A Nanobody Against a Flavobacteriaceae N-Acetyltransferase Domain

A tryptophan, with its broad indole ring, is the landmark of this largely helical site on an N-acetyltransferase domain-containing protein from Flavobacteriaceae. Every structure here is predicted, and every binding outcome is inferred from those structures rather than measured.

Target sequence: MNLINAETSDLEITYRIKRNSIKQYVEKIWGWNDSFQREIHKQKFIAHDIKLIEHNEKKIGFIVIKETDLEIYIENLLIEQNFQNLGIGKLVMEPIIKRAKTKKKQIRLQVFKINSKAQRFYVNLGFEKISDLENHIEMKKY

Starting nanobody: QVQLQESGGGLVQAGGSLRLSCAASGNTSNIYAMGWYRQAPGKEREFVAAITRTGLTDYADSVKGRFTISRDNAKNTVYLQMNSLKPEDTAVYYCASKLPDYWGQGTQVTVSS

Numbering is sequential along each chain and follows no antibody scheme. At the start, that tryptophan, the target's W30, lies against the binder's framework residue Y37 and its CDR3 residues K98 and L99. CDR1 and CDR2 cover the target helix bearing F36, E39 and I40, while the binder's R45 forms a salt bridge with target E134. Each round mutates the parent sequence, meaning the best design up to that point.

1. K98R replaces the CDR3 lysine that rests on the target's W30. The mutation is predicted to be beneficial and enters the parent sequence. Arginine keeps the tryptophan contact, and the binder's D101 now touches target L133. A flat guanidinium group may lie against an indole more comfortably than the tip of a lysine does.

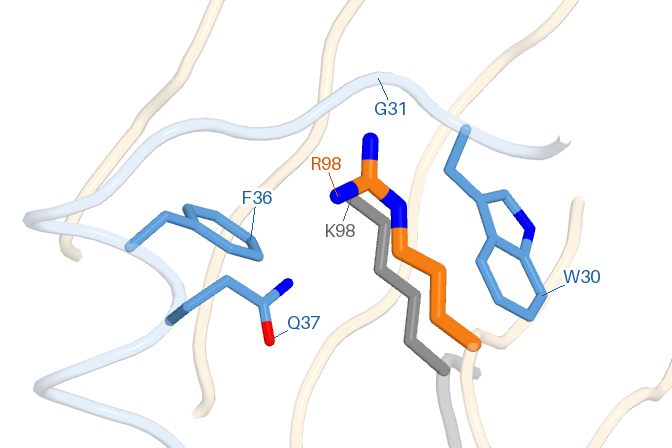
K98R beside target W30 and F36, with the old side chain in gray, the new one in orange and target residues in blue. Dashes in these pictures mark polar contacts in a single prediction; some don't hold up in repeat predictions, and the text doesn't count them.

2. D58N removes the charge from a CDR2 aspartate that hydrogen bonds to the target's N33 and lies against its F36. Predicted binding is much weaker, and the parent sequence stands. No reliable pose emerges, so the contacts cannot explain why such a conservative exchange is so costly in this background.

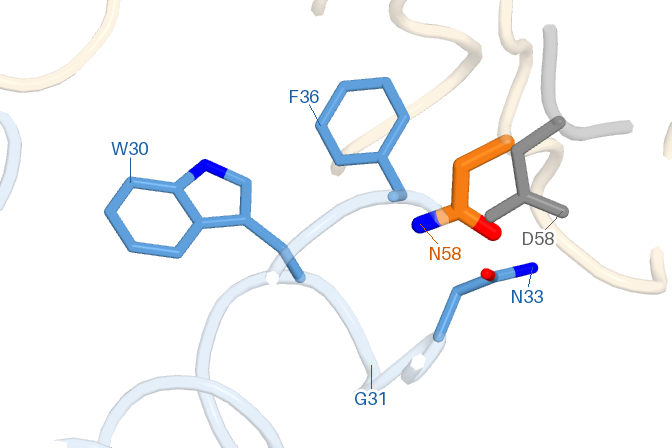
D58N near target W30, N33 and F36.

3. In CDR2, T54 hydrogen bonds to the target's E39, and T54P turns it into proline. This is expected to hurt badly and is discarded. The variant has no dependable placement on the target. Proline has neither a hydroxyl nor a backbone NH to offer a carboxylate, and its ring may also distort the loop.

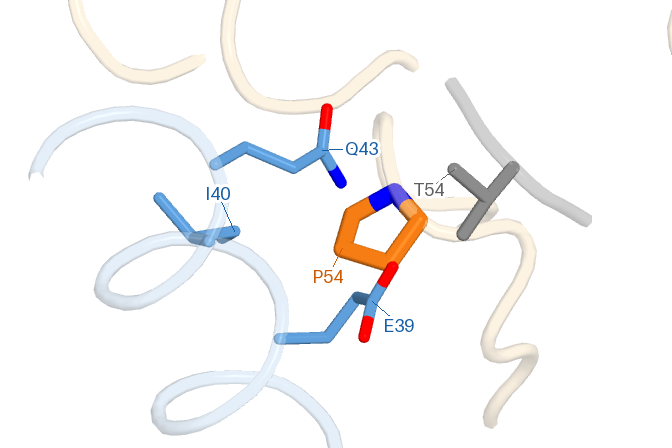
T54P laid onto the parent's pose, with target E39, I40 and Q43.

4. L56K+D58R makes two CDR2 positions basic. In this parent, L56 touches the target's S35 and E39, and D58 engages its N33 and F36. The pair is predicted to be strongly deleterious and is dropped. The binding geometry becomes uncertain. A long arginine may fit poorly beside target N33, but neither mutation can be blamed separately.

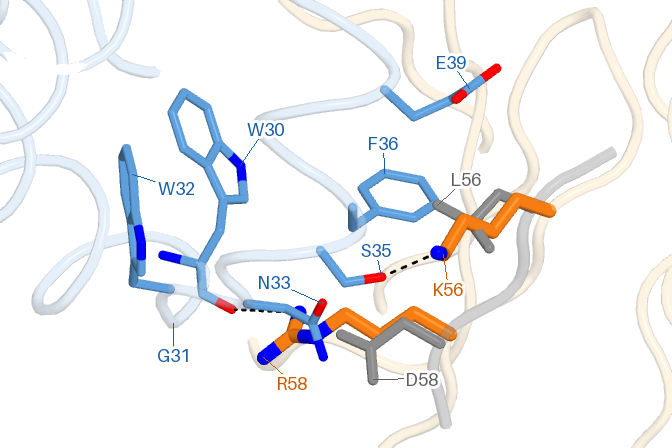
L56K+D58R with target N33, S35, F36 and E39.

5. T52W puts tryptophan in place of a CDR2 threonine that sits against the target's F36 and E39. The variant is expected to be a far weaker binder, so threonine stays. No convincing complex forms in the model, plausibly because the space between loop and helix cannot hold an indole.

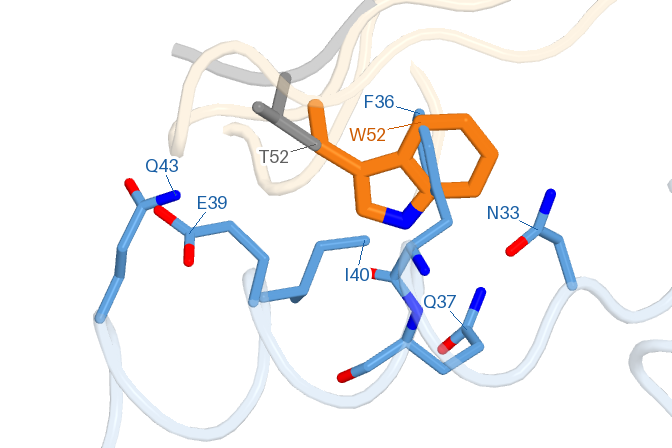
T52W laid onto the parent's pose, with target F36, E39, I40 and Q43.

6. D58N+L99E revisits the aspartate beside the target's N33 and F36, and also replaces a CDR3 leucine touching the target's W30, F112 and H136. The modelled interface improves, and both mutations are carried forward. N58 retains the aspartate's contacts, while E99 trades the aromatic neighbours for salt bridges with target K18 and K44. Only L99E distinguishes this variant from that of round 2, so the recovery traces to the glutamate, probably through charge pairing.

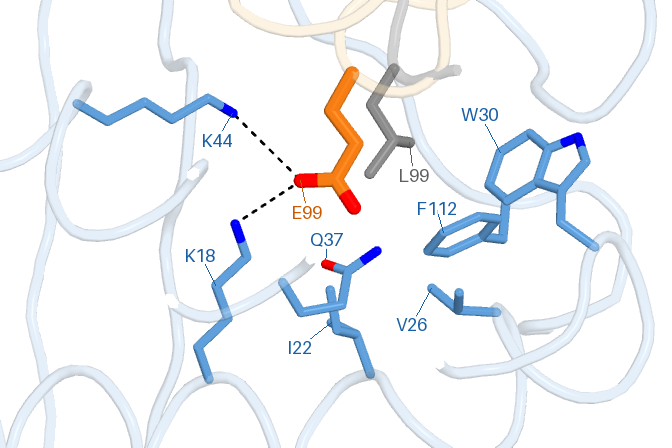
L99E among target K18, W30, K44 and F112.

7. A33F enlarges a CDR1 alanine whose methyl group meets the target's F36 and I40. Predicted binding is weaker, and alanine is retained. Phenylalanine touches the same residues, and binder L56 gains contact with F36, but binder Y32 and T54 lose their packing against target A47 and Q43, respectively. The ring may be nudging the neighbouring loops out of position.

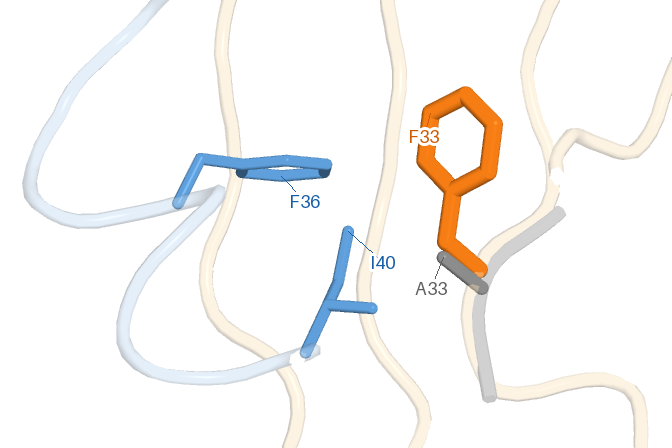
A33F with target F36 and I40.

8. R98M swaps the arginine on the target's W30 for an uncharged, flexible chain. The mutation is predicted to be neutral, and the parent sequence keeps arginine. Methionine touches both W30 and F36 of the target, while binder Y32 loses contact with target A47. This suggests that packing against the indole matters more here than positive charge.

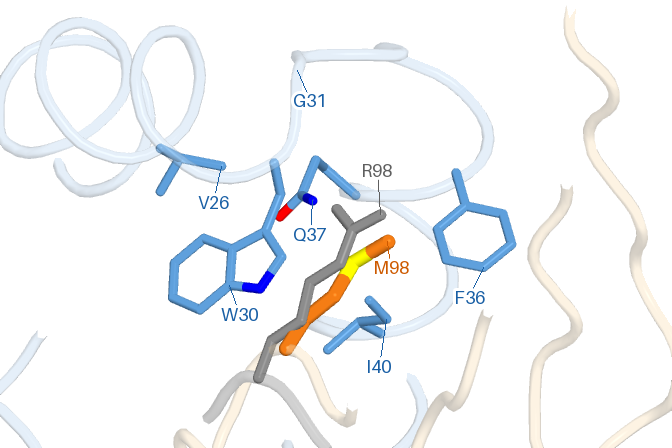
R98M near target V26, W30 and F36.

9. Y32G removes a CDR1 ring that lies along the target's Q43, K44, A47 and H48 and hydrogen bonds to the last of these. The mutation is expected to help and joins the parent sequence. The glycine backbone hydrogen bonds to target Q43, and binder N30 exchanges its bond to target K66 for bonds to K44 and E75, although binder E99 loses its salt bridge with K44. Shedding the ring probably lets CDR1 settle closer to the helix.

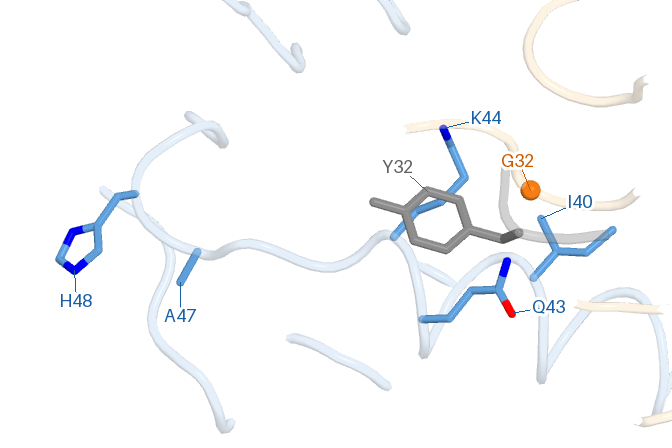
Y32G alongside target Q43, K44, A47 and H48.

10. A50I+Y102I alters a CDR2 alanine resting on the target's F36 and a CDR3 tyrosine that only grazes the target's R108, Q110 and E138. The modelled interface deteriorates sharply, and neither mutation is kept. The pose is no longer trustworthy. A branched side chain could crowd F36, or the tyrosine could be supporting CDR3, and this round cannot separate the two.

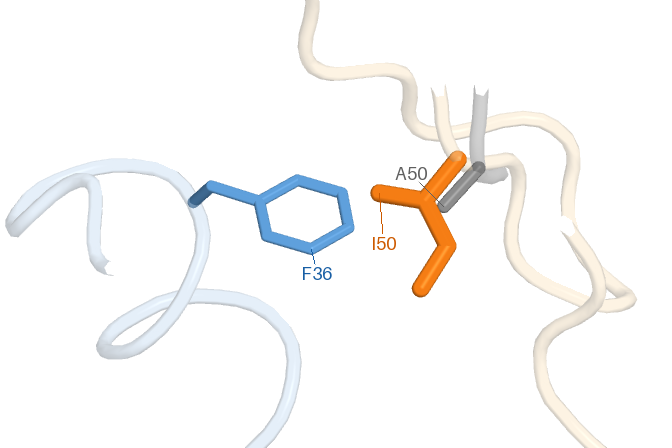
A50I next to target F36.

11. P100E places an acid at a CDR3 proline that makes only glancing contact with the target's Y73 and Q110. The variant is expected to be a weaker binder and is set aside. E100 forms a salt bridge with target K44, and its neighbours R98 and D101 gain contacts. However, binder N30 loses hydrogen bonds to target K44 and E75, and binder G32 loses its bond to Q43. The gains may not repay these losses together with that of proline's rigidity.

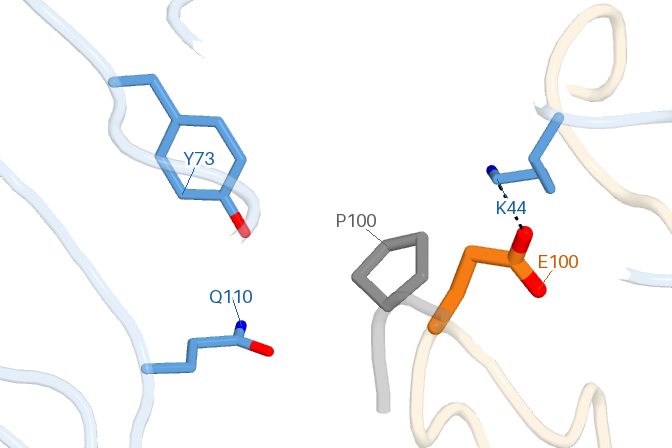
P100E with target K44, Y73 and Q110.

12. E99N shortens and neutralizes the glutamate that pairs with the target's K18, touches its I40 and K44, and makes a backbone hydrogen bond to K44. Predicted binding is far weaker, so E99 remains. The variant cannot be placed with confidence, consistent with a need for a carboxylate that reaches K18.

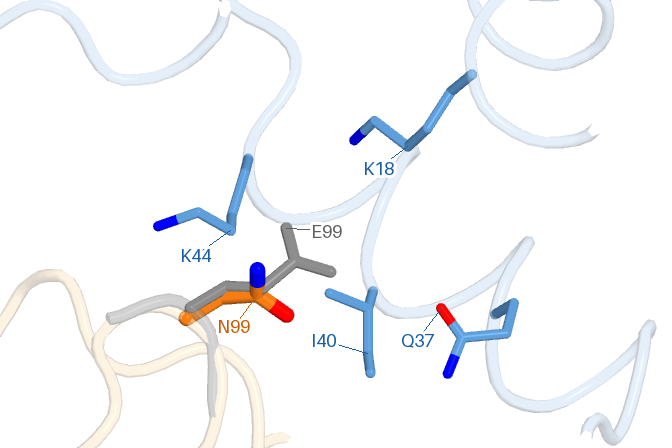
E99N among target K18, I40 and K44.

13. N30Y replaces the CDR1 asparagine that hydrogen bonds to the target's K44 and E75. The mutation is predicted to be deleterious and is not adopted. Tyrosine preserves the backbone bond to K44 and leans on target K66, but the side-chain hydrogen bonds disappear. A compact amide seems to suit this charged patch better than a large ring.

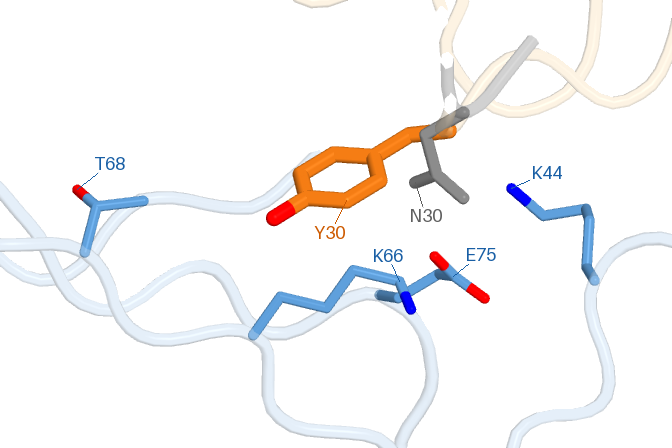
N30Y near target K44, K66 and E75.

14. I31V+Y102Q changes two peripheral residues: I31 in CDR1 brushes the target's Q43, and Y102 skims its R108, Q110 and E138. Together they are expected to hurt severely, and the parent sequence is unchanged. No credible pose results. Such faint contacts do not explain the loss, though either residue might help to shape its own loop.

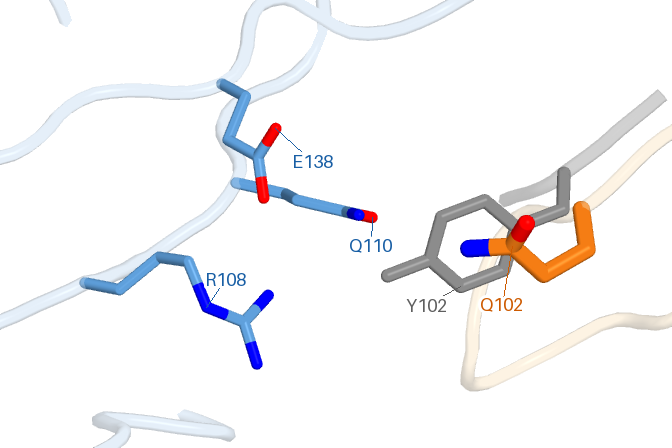
Y102Q with target R108, Q110 and E138.

15. L56R replaces the CDR2 leucine that now lies against the target's F36 and E39. Predicted binding is stronger, and the variant becomes the parent sequence. Arginine keeps both contacts. Binder Y37 gains a hydrogen bond to the backbone of target W30, binder T54 gains one to Q43, and binder D101 reaches W30, while CDR1 gives up bonds to Q43, K44 and E75. Arginine's stem may stand in for leucine while its charge complements E39, although no salt bridge appears.

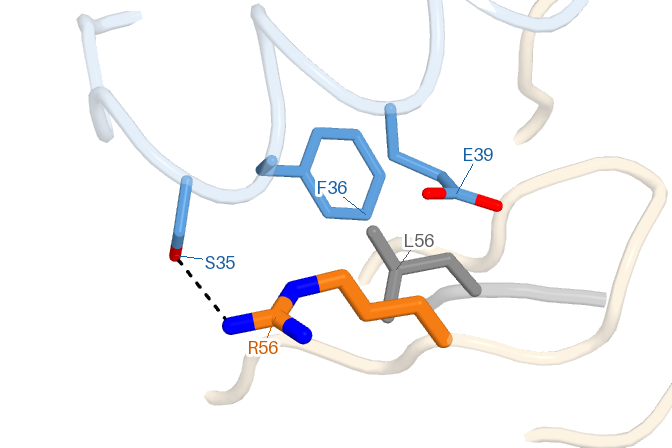
L56R beside target S35, F36 and E39.

16. A33G+E99D trims a carbon from each of two side chains: the alanine on the target's F36 and I40, and the glutamate engaging its K18, I40 and K44. The combination is predicted to be highly deleterious and is rejected. The model finds no secure arrangement. Aspartate may fall short of K18, or glycine may leave a gap over the helix, and both could contribute.

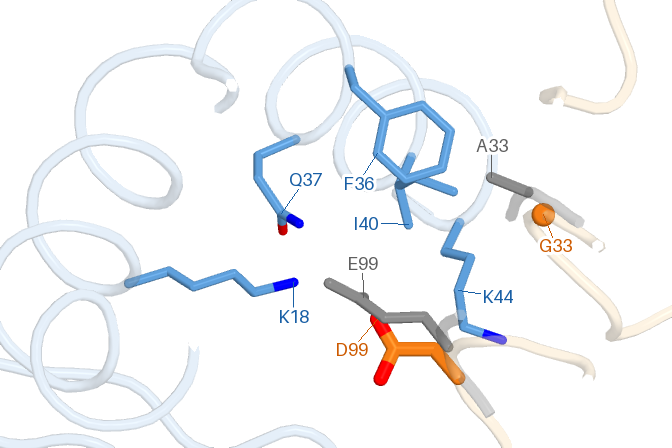
A33G+E99D with target K18, F36, I40 and K44.

17. T52H+D101F introduces a ring into each of CDR2 and CDR3. T52 touches the target's F36 and E39 and hydrogen bonds to Q43, while D101 touches the target's W30 and hydrogen bonds to H136. The variant is expected to be a much weaker binder and goes no further. Its placement is unresolved. Crowding at position 52 would agree with round 5, but losing the aspartate's hydrogen bond could matter as well.

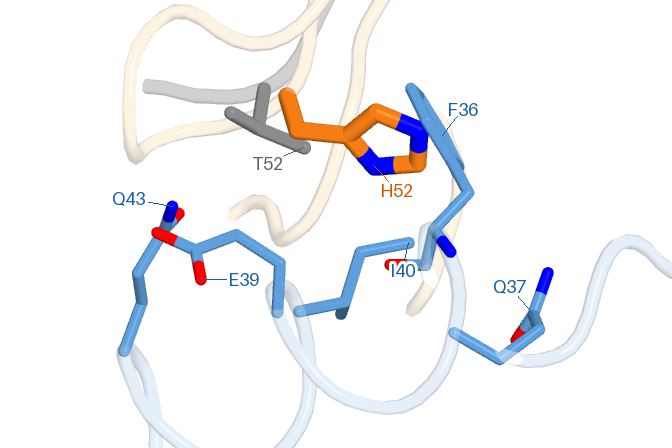
T52H laid onto the parent's pose, with target F36, E39 and Q43.

18. R98L+Y102H replaces the arginine on the target's W30 and the tyrosine lightly touching its Q110 and L133. The modelled interface deteriorates greatly, and the parent sequence stands. Leucine still meets W30, but H102 has no consistent partner. Binder W103 loses its packing against target W30 and its hydrogen bond to N135, although binder N30 regains its bond to target E75. Either mutation may have shifted the base of CDR3.

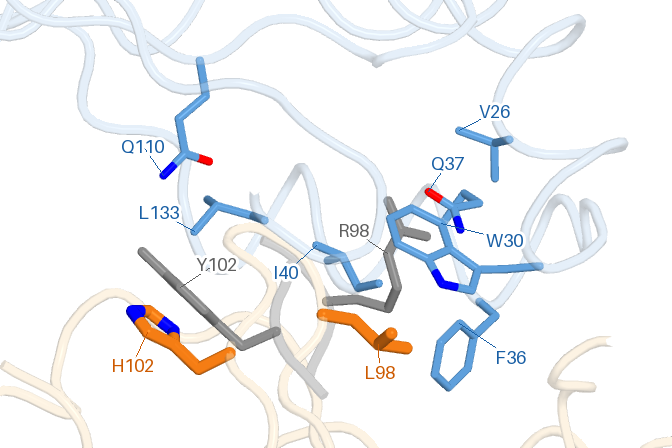
R98L+Y102H with target W30, F36, Q110 and L133.

The best design overall is that of round 15, carrying Y32G+L56R+D58N+K98R+L99E. Its interface is predicted with confidence, and it is expected to be a far stronger binder than the starting nanobody.

Final sequence: QVQLQESGGGLVQAGGSLRLSCAASGNTSNIGAMGWYRQAPGKEREFVAAITRTGRTNYADSVKGRFTISRDNAKNTVYLQMNSLKPEDTAVYYCASREPDYWGQGTQVTVSS

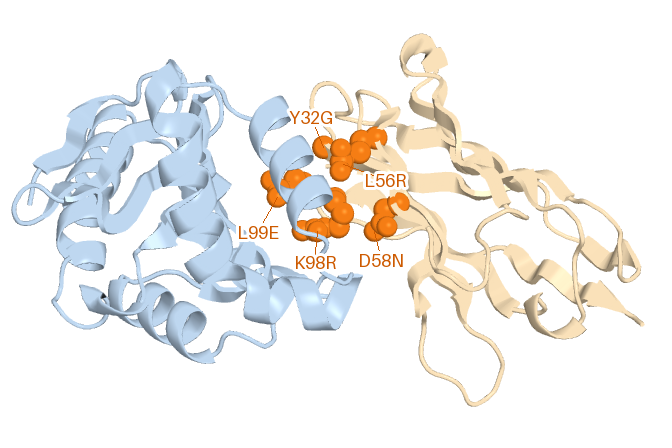
The final complex, with the target in pale blue, the binder in pale orange and the side chains that differ from the start as orange spheres.

The predictions favor a binder that surrounds the target's W30 and F36. Binder Y37, R98, D101 and W103 gather around W30, and position 98 suits a long chain, with arginine and methionine about equal. Over F36 they favor the small side chains of binder A33, A50 and T52, flanked by R56 and N58. Added bulk is expected to hurt at 33 and 52, and possibly at 50.

Around this core, they favor polar groups matched to the target. The clearest case is glutamate at binder position 99, facing target K18 and K44; N58 is tolerated alongside it but not with the original leucine. Binder T54 hydrogen bonds to target E39 and Q43, and binder R45 pairs with target E134. In CDR1, asparagine at 30 and glycine at 32 fare better than tyrosine.

The predictions disfavor proline at binder position 54, a short neutral amide at 99, and glutamate in place of P100. They also counsel keeping the binder's Y102: despite its sparse contacts, every variant lacking it is predicted to bind far more weakly, although each carries a second mutation that may be responsible.